Biochemist: The target is a bacterial SAM-dependent methyltransferase, or possibly one domain of it: MYSEAGRRANDGERQTDGGRGAATYTSTMAEWFADESLWEAIYPFEFPDAVIAAGETQVASALRLRGVPQAGRALDLGCGPGRHAIALASRGFTVTAVDLSAFHLAKAKEHVATAGLVIELLRADMRAFVRPDSFDLALSLFTSFGYFDAAEDDLRVLQNVHQSLRPGGALVMDMVSKECLARNFDATTSHKVPDGSLLFQRHAIRDDWTRVSNEWTVVTGTQARTFDFSLRVYSGRELRDLLVRAGFASVDLYGGLDGRRYGLEAERLVAVASKHGRDAD

The starting design is a 90-residue minibinder: MSKFLLEFAANGEGFGLQKLLKKAIKELKKEKGIDFDKNGFLTGKYSKEEQKIIVKKMLELYKEEKKSDEEIDLDEAFEEAYAFLNRPFF

This is the structural model for those sequences.
Amino acid sequence: MYSEAGRRANDGERQTDGGRGAATYTSTMAEWFADESLWEAIYPFEFPDAVIAAGETQVASALRLRGVPQAGRALDLGCGPGRHAIALASRGFTVTAVDLSAFHLAKAKEHVATAGLVIELLRADMRAFVRPDSFDLALSLFTSFGYFDAAEDDLRVLQNVHQSLRPGGALVMDMVSKECLARNFDATTSHKVPDGSLLFQRHAIRDDWTRVSNEWTVVTGTQARTFDFSLRVYSGRELRDLLVRAGFASVDLYGGLDGRRYGLEAERLVAVASKHGRDAD
Amino acid sequence: MSKFLLEFAANGEGFGLQKLLKKAIKELKKEKGIDFDKNGFLTGKYSKEEQKIIVKKMLELYKEEKKSDEEIDLDEAFEEAYAFLNRPFF
């Protein structure tokens, strides 16, 4: 049996002895999303220039759904290469963008510099990141939520966001839902980028529709790498209920950033969750 | 890039472009006897000219769905659709 958290004895560089009882190399089995090699391997597939460029329109759409003034303080959770953070900053927001991946943040730094913008880029775990009453808007777009094994961690992330929003602030989320996935499920997909690298994805529904398992194989030259991980998947109702549990006063659901109704024509699950304005007690 | 083309391509961040791709392949088989394979499109089995046949059909189907007569540069539509179709699905 393999223990991901228990790799303590296999450290490559320790330092002691033939008996070796003193040196314990602890290799904490990183959660799948902390594996930088995954993000490096899939980046050419995930963020070609066209996808980066689409960030401006996506932010414009998210702002229209929220009805927010064009300026304020914004948080981009799971910012990746910065496409939404840049779009927000270009619109006059003061932006804080967080991601756990140093690789993503290096890409974001390059893009921010090229755009001539100032954005606070932080390497942070969203389970631990909180800045009370600091933001008018938070974004969690394009499946930047549902990564954690424990359901309590997902709730904790939403509670942290709620605490970090100012009174009257809002969170806009975008993800694939159970309903959308059930209509459109494809157990296998294959991809190729211009340098000839290939990506093969195999997916399965697990745990009574609680999770989607992923087996991704990237082939570059003569080398193949396989990544295995799972994502929690939510129905529209489950996400709404979770946001209410996190303290949001209201939740509106849409089938896409274009504002279509969440229903049979939905392409994605979009939620706009609003925090209460100041209490008048 | 036009708002219409951005919306067409951004279907790839959901299921829309994959659905259009599957439908286009099916209709090309019925209409012209051409037997394209979805995975062959994504992995480069087909020439760029062949891939453009598929994208042209996808664009036609999308225009019908949106009831639009907007003219779109096929080369631009191909580049955008291909970029979005090659995104890993989360």

Where does it sit?

Structural biologist: It spans a site with hydrophobic target residues such as F45, L199 and W216, a strand carrying S190 to K192, and charged residues including R83, D186 and E267. All structures and binding changes here are computed predictions, not laboratory measurements. Each mutant is compared with the template, the best design so far.

Biochemist: What do N86E and P88R do together in the binder?

Structural biologist: N86 hydrogen-bonds to target H191 and K192, while P88 nestles against F45, E46, L199 and W216. The mutant is predicted to bind far more weakly, and cannot be placed reliably. Arginine probably suits that largely hydrophobic pocket poorly, but either mutation could be responsible.

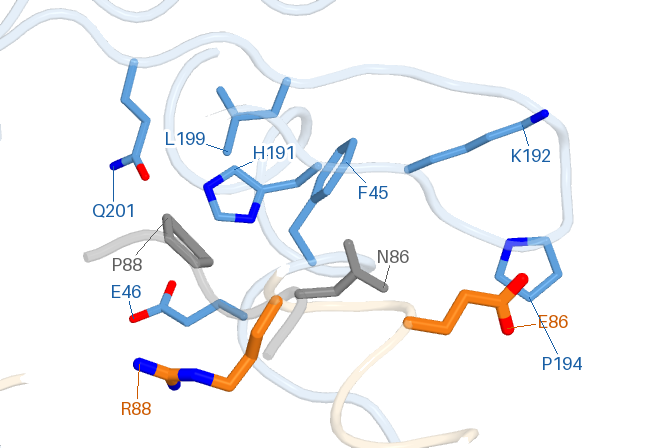
N86E and P88R overlaid on the template's pose near target F45, H191 and L199, with old side chains gray, new ones orange and target residues blue. Here and below, any dashes link polar atoms that lie close in one sampled model; only those that persist from model to model count as bonds in the text.

Biochemist: And F84V, in helix 5?

Structural biologist: F84 rests on target A50, V51 and A54. The prediction is essentially unchanged. Valine only grazes A50, so the ring seems dispensable, though new helix 1 contacts may compensate.

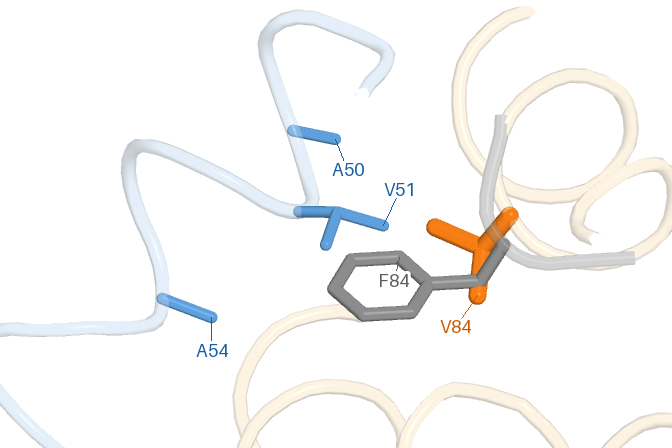
F84V beside target A50, V51 and A54.

Biochemist: What about F84M with K38D?

Structural biologist: F84 covers that same patch, and K38, in helix 3, forms a salt bridge with target D186. This mutant comes out level in the prediction. Methionine touches V51 and aspartate finds no lasting partner, suggesting the bridge is not essential.

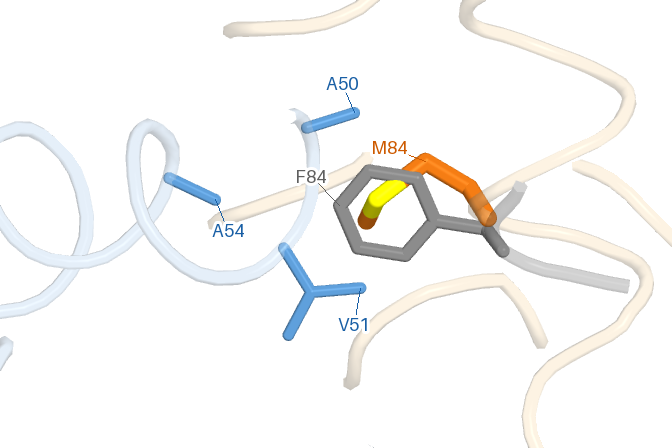
F84M beside target A50, V51 and A54.

Biochemist: How does Q18K with N86Q fare?

Structural biologist: Q18, in helix 2, has no consistent target contact, while N86 holds target H191 and K192. The pair is expected to be a much stronger binder and becomes the template. Glutamine keeps the hydrogen bonds and also lies against K192, and the new lysine brushes T189 and H191. A longer neutral amide may fit this strand better, but neither mutation can be credited alone.

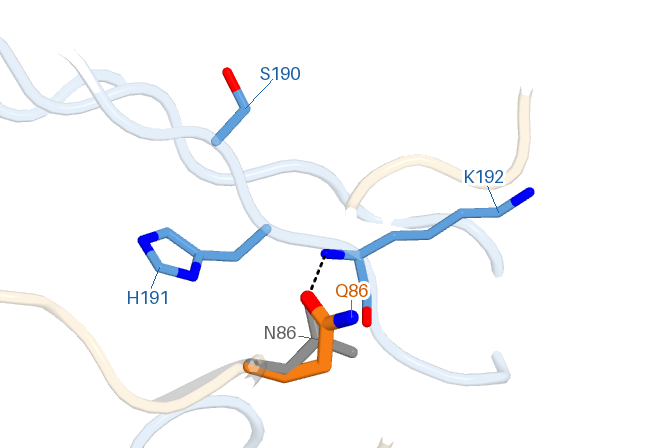
N86Q beside target S190, H191 and K192.

Biochemist: What happens with N11M, in helix 1?

Structural biologist: N11 hydrogen-bonds to target D258. The mutant falls far behind in the prediction, with no dependable binding arrangement. Methionine presumably cannot replace the amide's polar interaction.

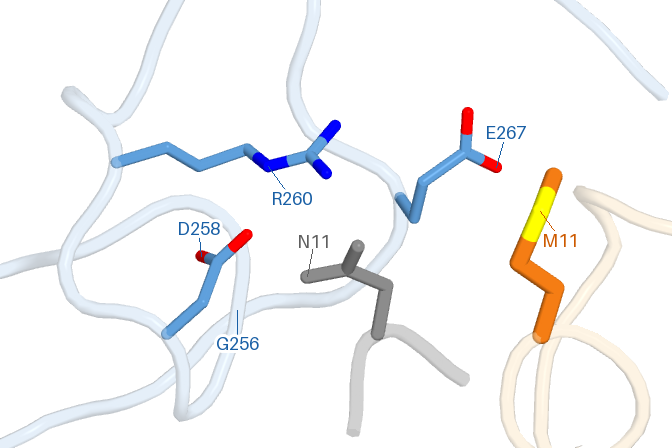
N11M overlaid on the template's pose near target D258 and R260.

Biochemist: And F15Y, in helix 2?

Structural biologist: F15 lies against target V176, C180 and N184. Predicted binding hardly moves. Tyrosine retains V176 and N184 and hydrogen-bonds to the backbones of C180 and N184, perhaps just repaying the cost of taking its hydroxyl out of water.

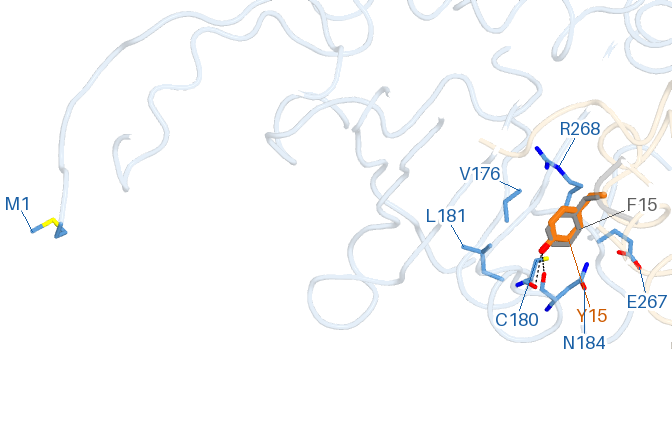
F15Y among target V176, C180 and N184.

Biochemist: Does K19R, in the same helix, matter?

Structural biologist: K19 touches target N184 and pairs with E267. The mutant is predicted to bind more tightly, so K19R joins the template. Arginine keeps both interactions and also leans on target R183. Its broad guanidinium group may add enough packing to outweigh the nearby like charge.

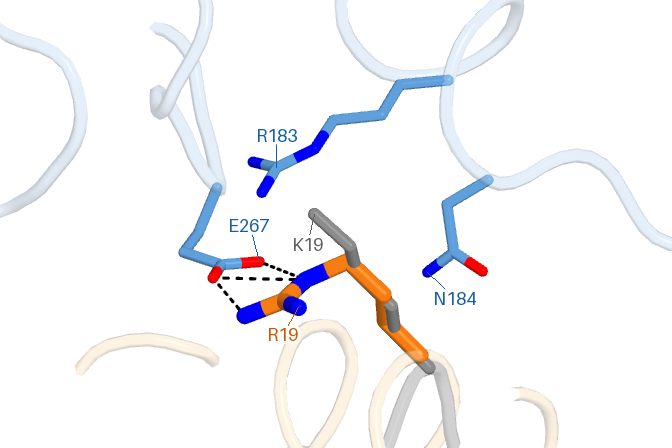
K19R beside target R183, N184 and E267.

Biochemist: What does N11M do on this template?

Structural biologist: Here N11 hydrogen-bonds to target S61 and touches L257. Again, a far weaker binder is expected. Methionine makes no persistent contact, and helix 2 loses interactions with target N184. A small polar residue here probably helps seat the binder.

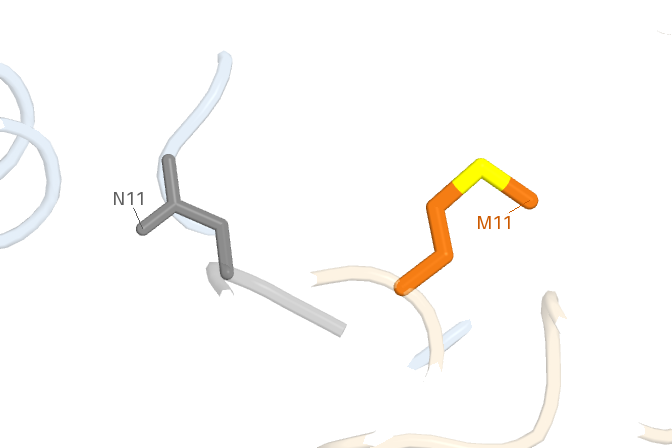
N11M with the template overlaid on the new pose, and no target residue close enough to draw.

Biochemist: And E13M, in the loop after helix 1?

Structural biologist: E13 forms a salt bridge with target R83, hydrogen-bonds to Q58 and touches F142. The prediction is roughly a tie. Methionine sits against V51 and F142, so hydrophobic contact may offset the lost polar bonds.

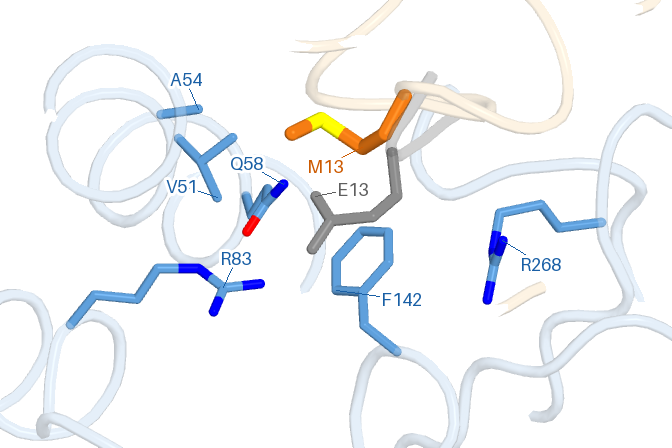
E13M among target V51, Q58, R83 and F142.

Biochemist: What about I34K?

Structural biologist: I34 is a loop residue with no regular partner on the target. The mutant comes out behind in the prediction. Lysine has no partner either, so contacts don't explain this; isoleucine might support the binder's own fold.

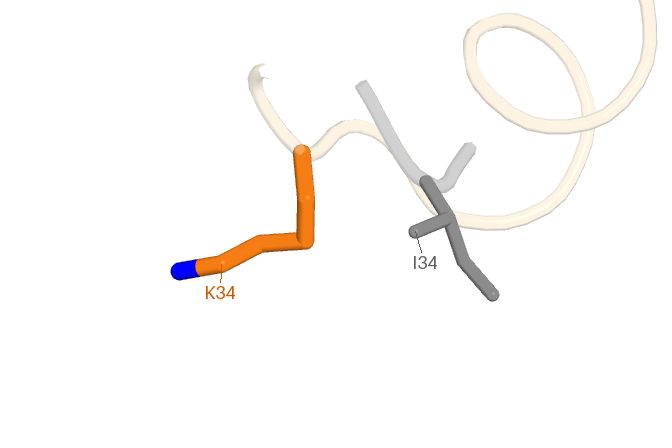
I34K, with no target residue near enough to show.

Biochemist: How about F89L, in the binder's tail?

Structural biologist: F89 touches target L181 and H203, and its backbone hydrogen-bonds to Q201 and H203. Binding is expected to stay about the same. Leucine meets D186, T189 and H203 and keeps the backbone bond to Q201, which may matter more than the ring.

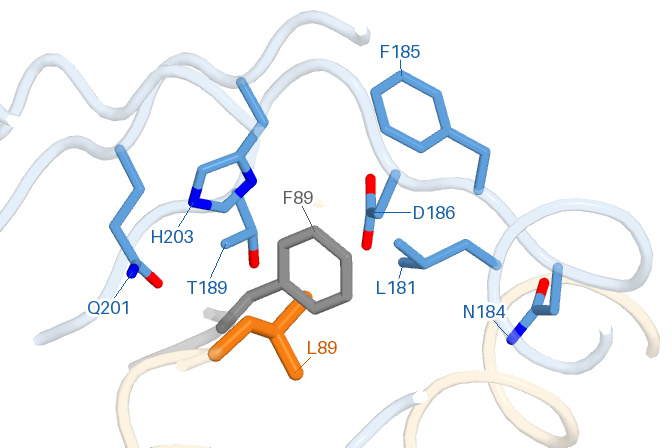
F89L among target L181, D186, T189, Q201 and H203.

Biochemist: What does F15V do?

Structural biologist: F15 covers target V176, C180 and N184, with a backbone hydrogen bond to N184. The mutant draws level in the prediction. Valine touches E267 instead, and binder G16 gains a backbone bond to that residue, possibly compensating.

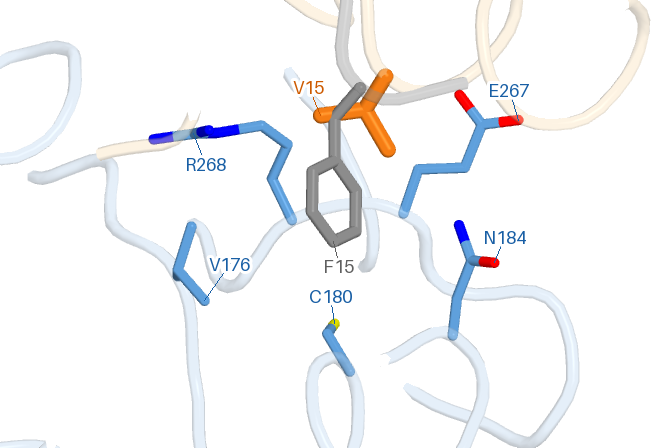
F15V near target V176, C180, N184 and E267.

Biochemist: And F89R?

Structural biologist: It replaces the ring lying against target L181 and H203. No real change in binding is predicted. Arginine reaches T189 and forms a salt bridge with D186, to no evident benefit. The backbone bond to Q201 persists, again suggesting that the main chain does the work.

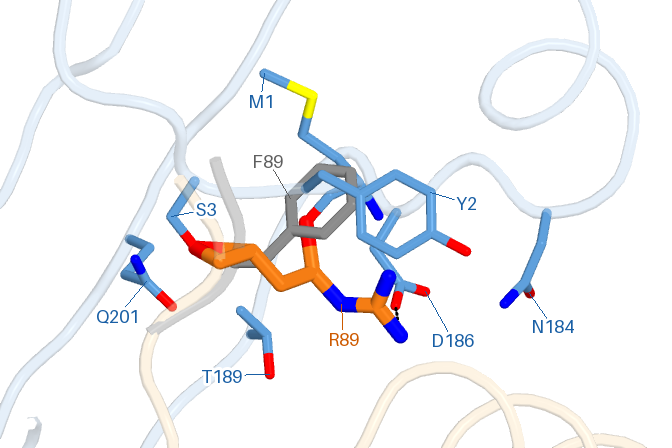
F89R near target D186, T189 and Q201.

Biochemist: What about F15L?

Structural biologist: The template still has phenylalanine against target V176, C180 and N184. Predicted binding is similar with leucine, which touches R268 instead. The ring's particular contacts appear replaceable.

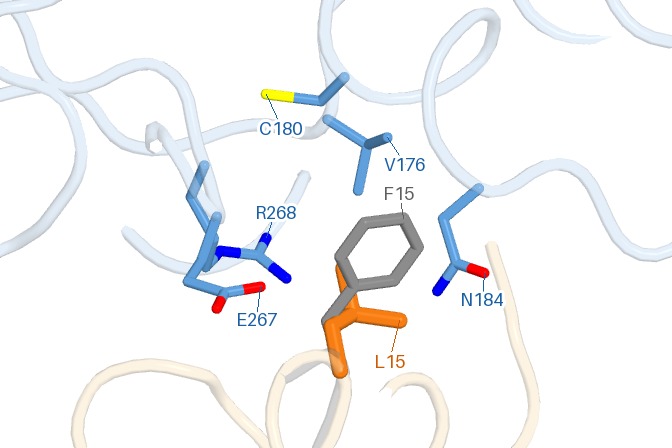
F15L near target V176, C180, N184 and R268.

Biochemist: How does P88F fare?

Structural biologist: P88 occupies the pocket of target F45, E46, L199 and W216. Far weaker binding is predicted, and no trustworthy placement emerges. Hydrophobicity alone seems insufficient: proline's compact shape or its restraint on the backbone probably matters, which would also fit the mutant containing P88R.

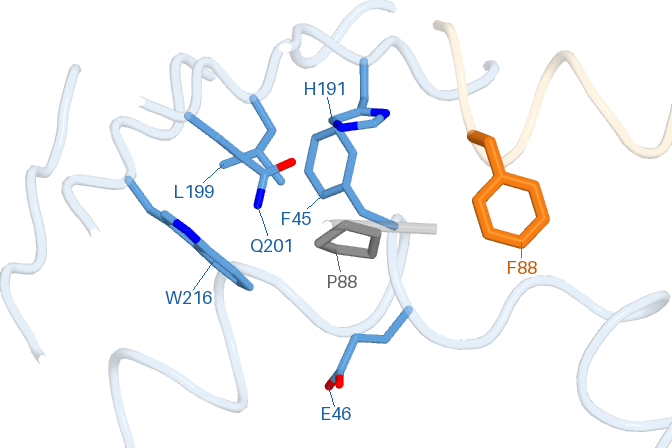
P88F overlaid on the template's pose near target F45, E46, L199 and W216.

Biochemist: And T43L, in helix 3?

Structural biologist: T43 contacts target S190, H191 and L198. This mutant comes out ahead in the prediction and becomes the template. Leucine keeps S190 and reaches F200, whose aromatic ring likely suits a larger nonpolar neighbor.

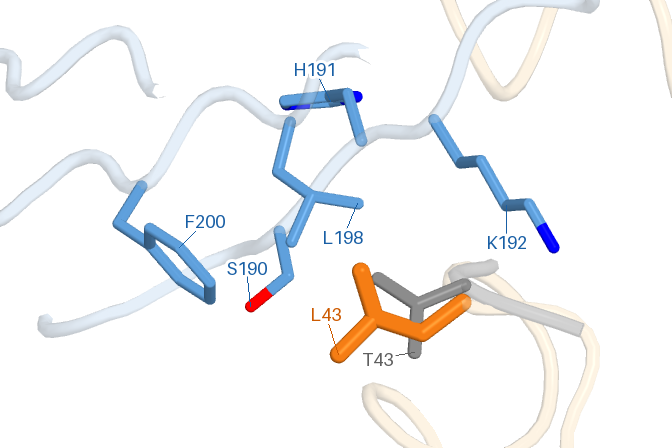
T43L beside target S190, H191, L198 and F200.

Biochemist: What happens with G14S?

Structural biologist: G14, in the loop before helix 2, makes no sustained target contact. The mutant is expected to be a much weaker binder. Serine touches target R268, while binder E7 loses its salt bridge to R260 and binder F8 loses contact with E267. Glycine may permit a turn or close approach that positions helix 1.

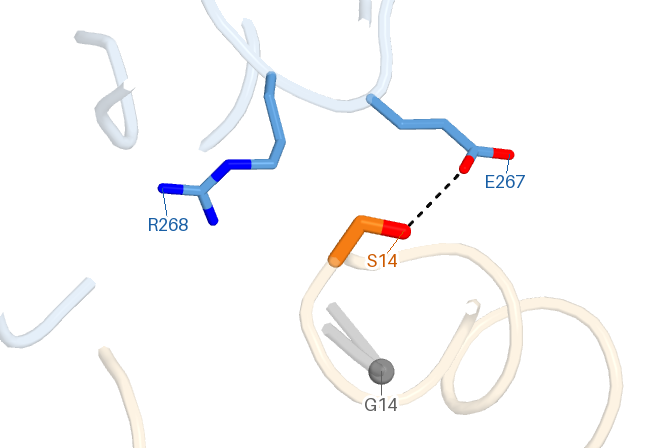
G14S beside target E267 and R268.

Biochemist: Which design is best overall?

Structural biologist: The one carrying Q18K, K19R, T43L and N86Q, which has a confidently modelled interface and is predicted to bind far more tightly than the start: MSKFLLEFAANGEGFGLKRLLKKAIKELKKEKGIDFDKNGFLLGKYSKEEQKIIVKKMLELYKEEKKSDEEIDLDEAFEEAYAFLQRPFF

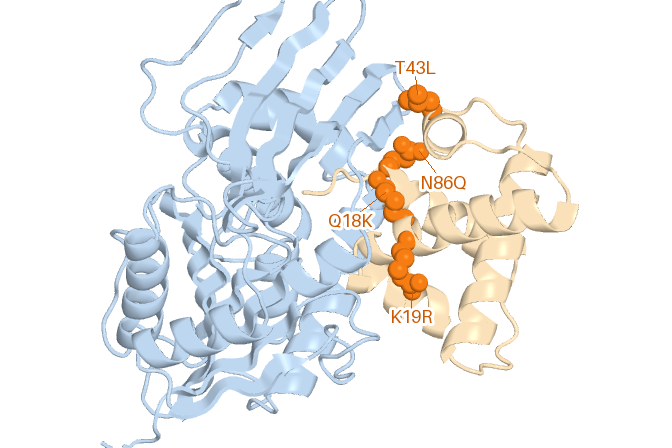
The final complex, with the target pale blue, the binder pale orange and side chains that differ from the start as orange spheres.

Biochemist: So what does this target want from a binder?

Structural biologist: The predictions favor proline at binder position 88 for the pocket around target F45 and W216, a hydrogen-bonding asparagine at 11, and glycine at 14. They also favor arginine at 19 beside target E267, leucine at 43 against target F200, and, as a pair, lysine at 18 with glutamine at 86 near target H191. Binder F90 sits against target W216, F229 and L231, though its contribution is untested.

Binder positions 13, 15, 38, 84 and 89 tolerate the mutations tried without clear gain, so an added hydrogen bond or salt bridge need not help. The predictions argue against bulk at 88, whether alone or with glutamate at 86, and against methionine at 11, serine at 14 and lysine at 34.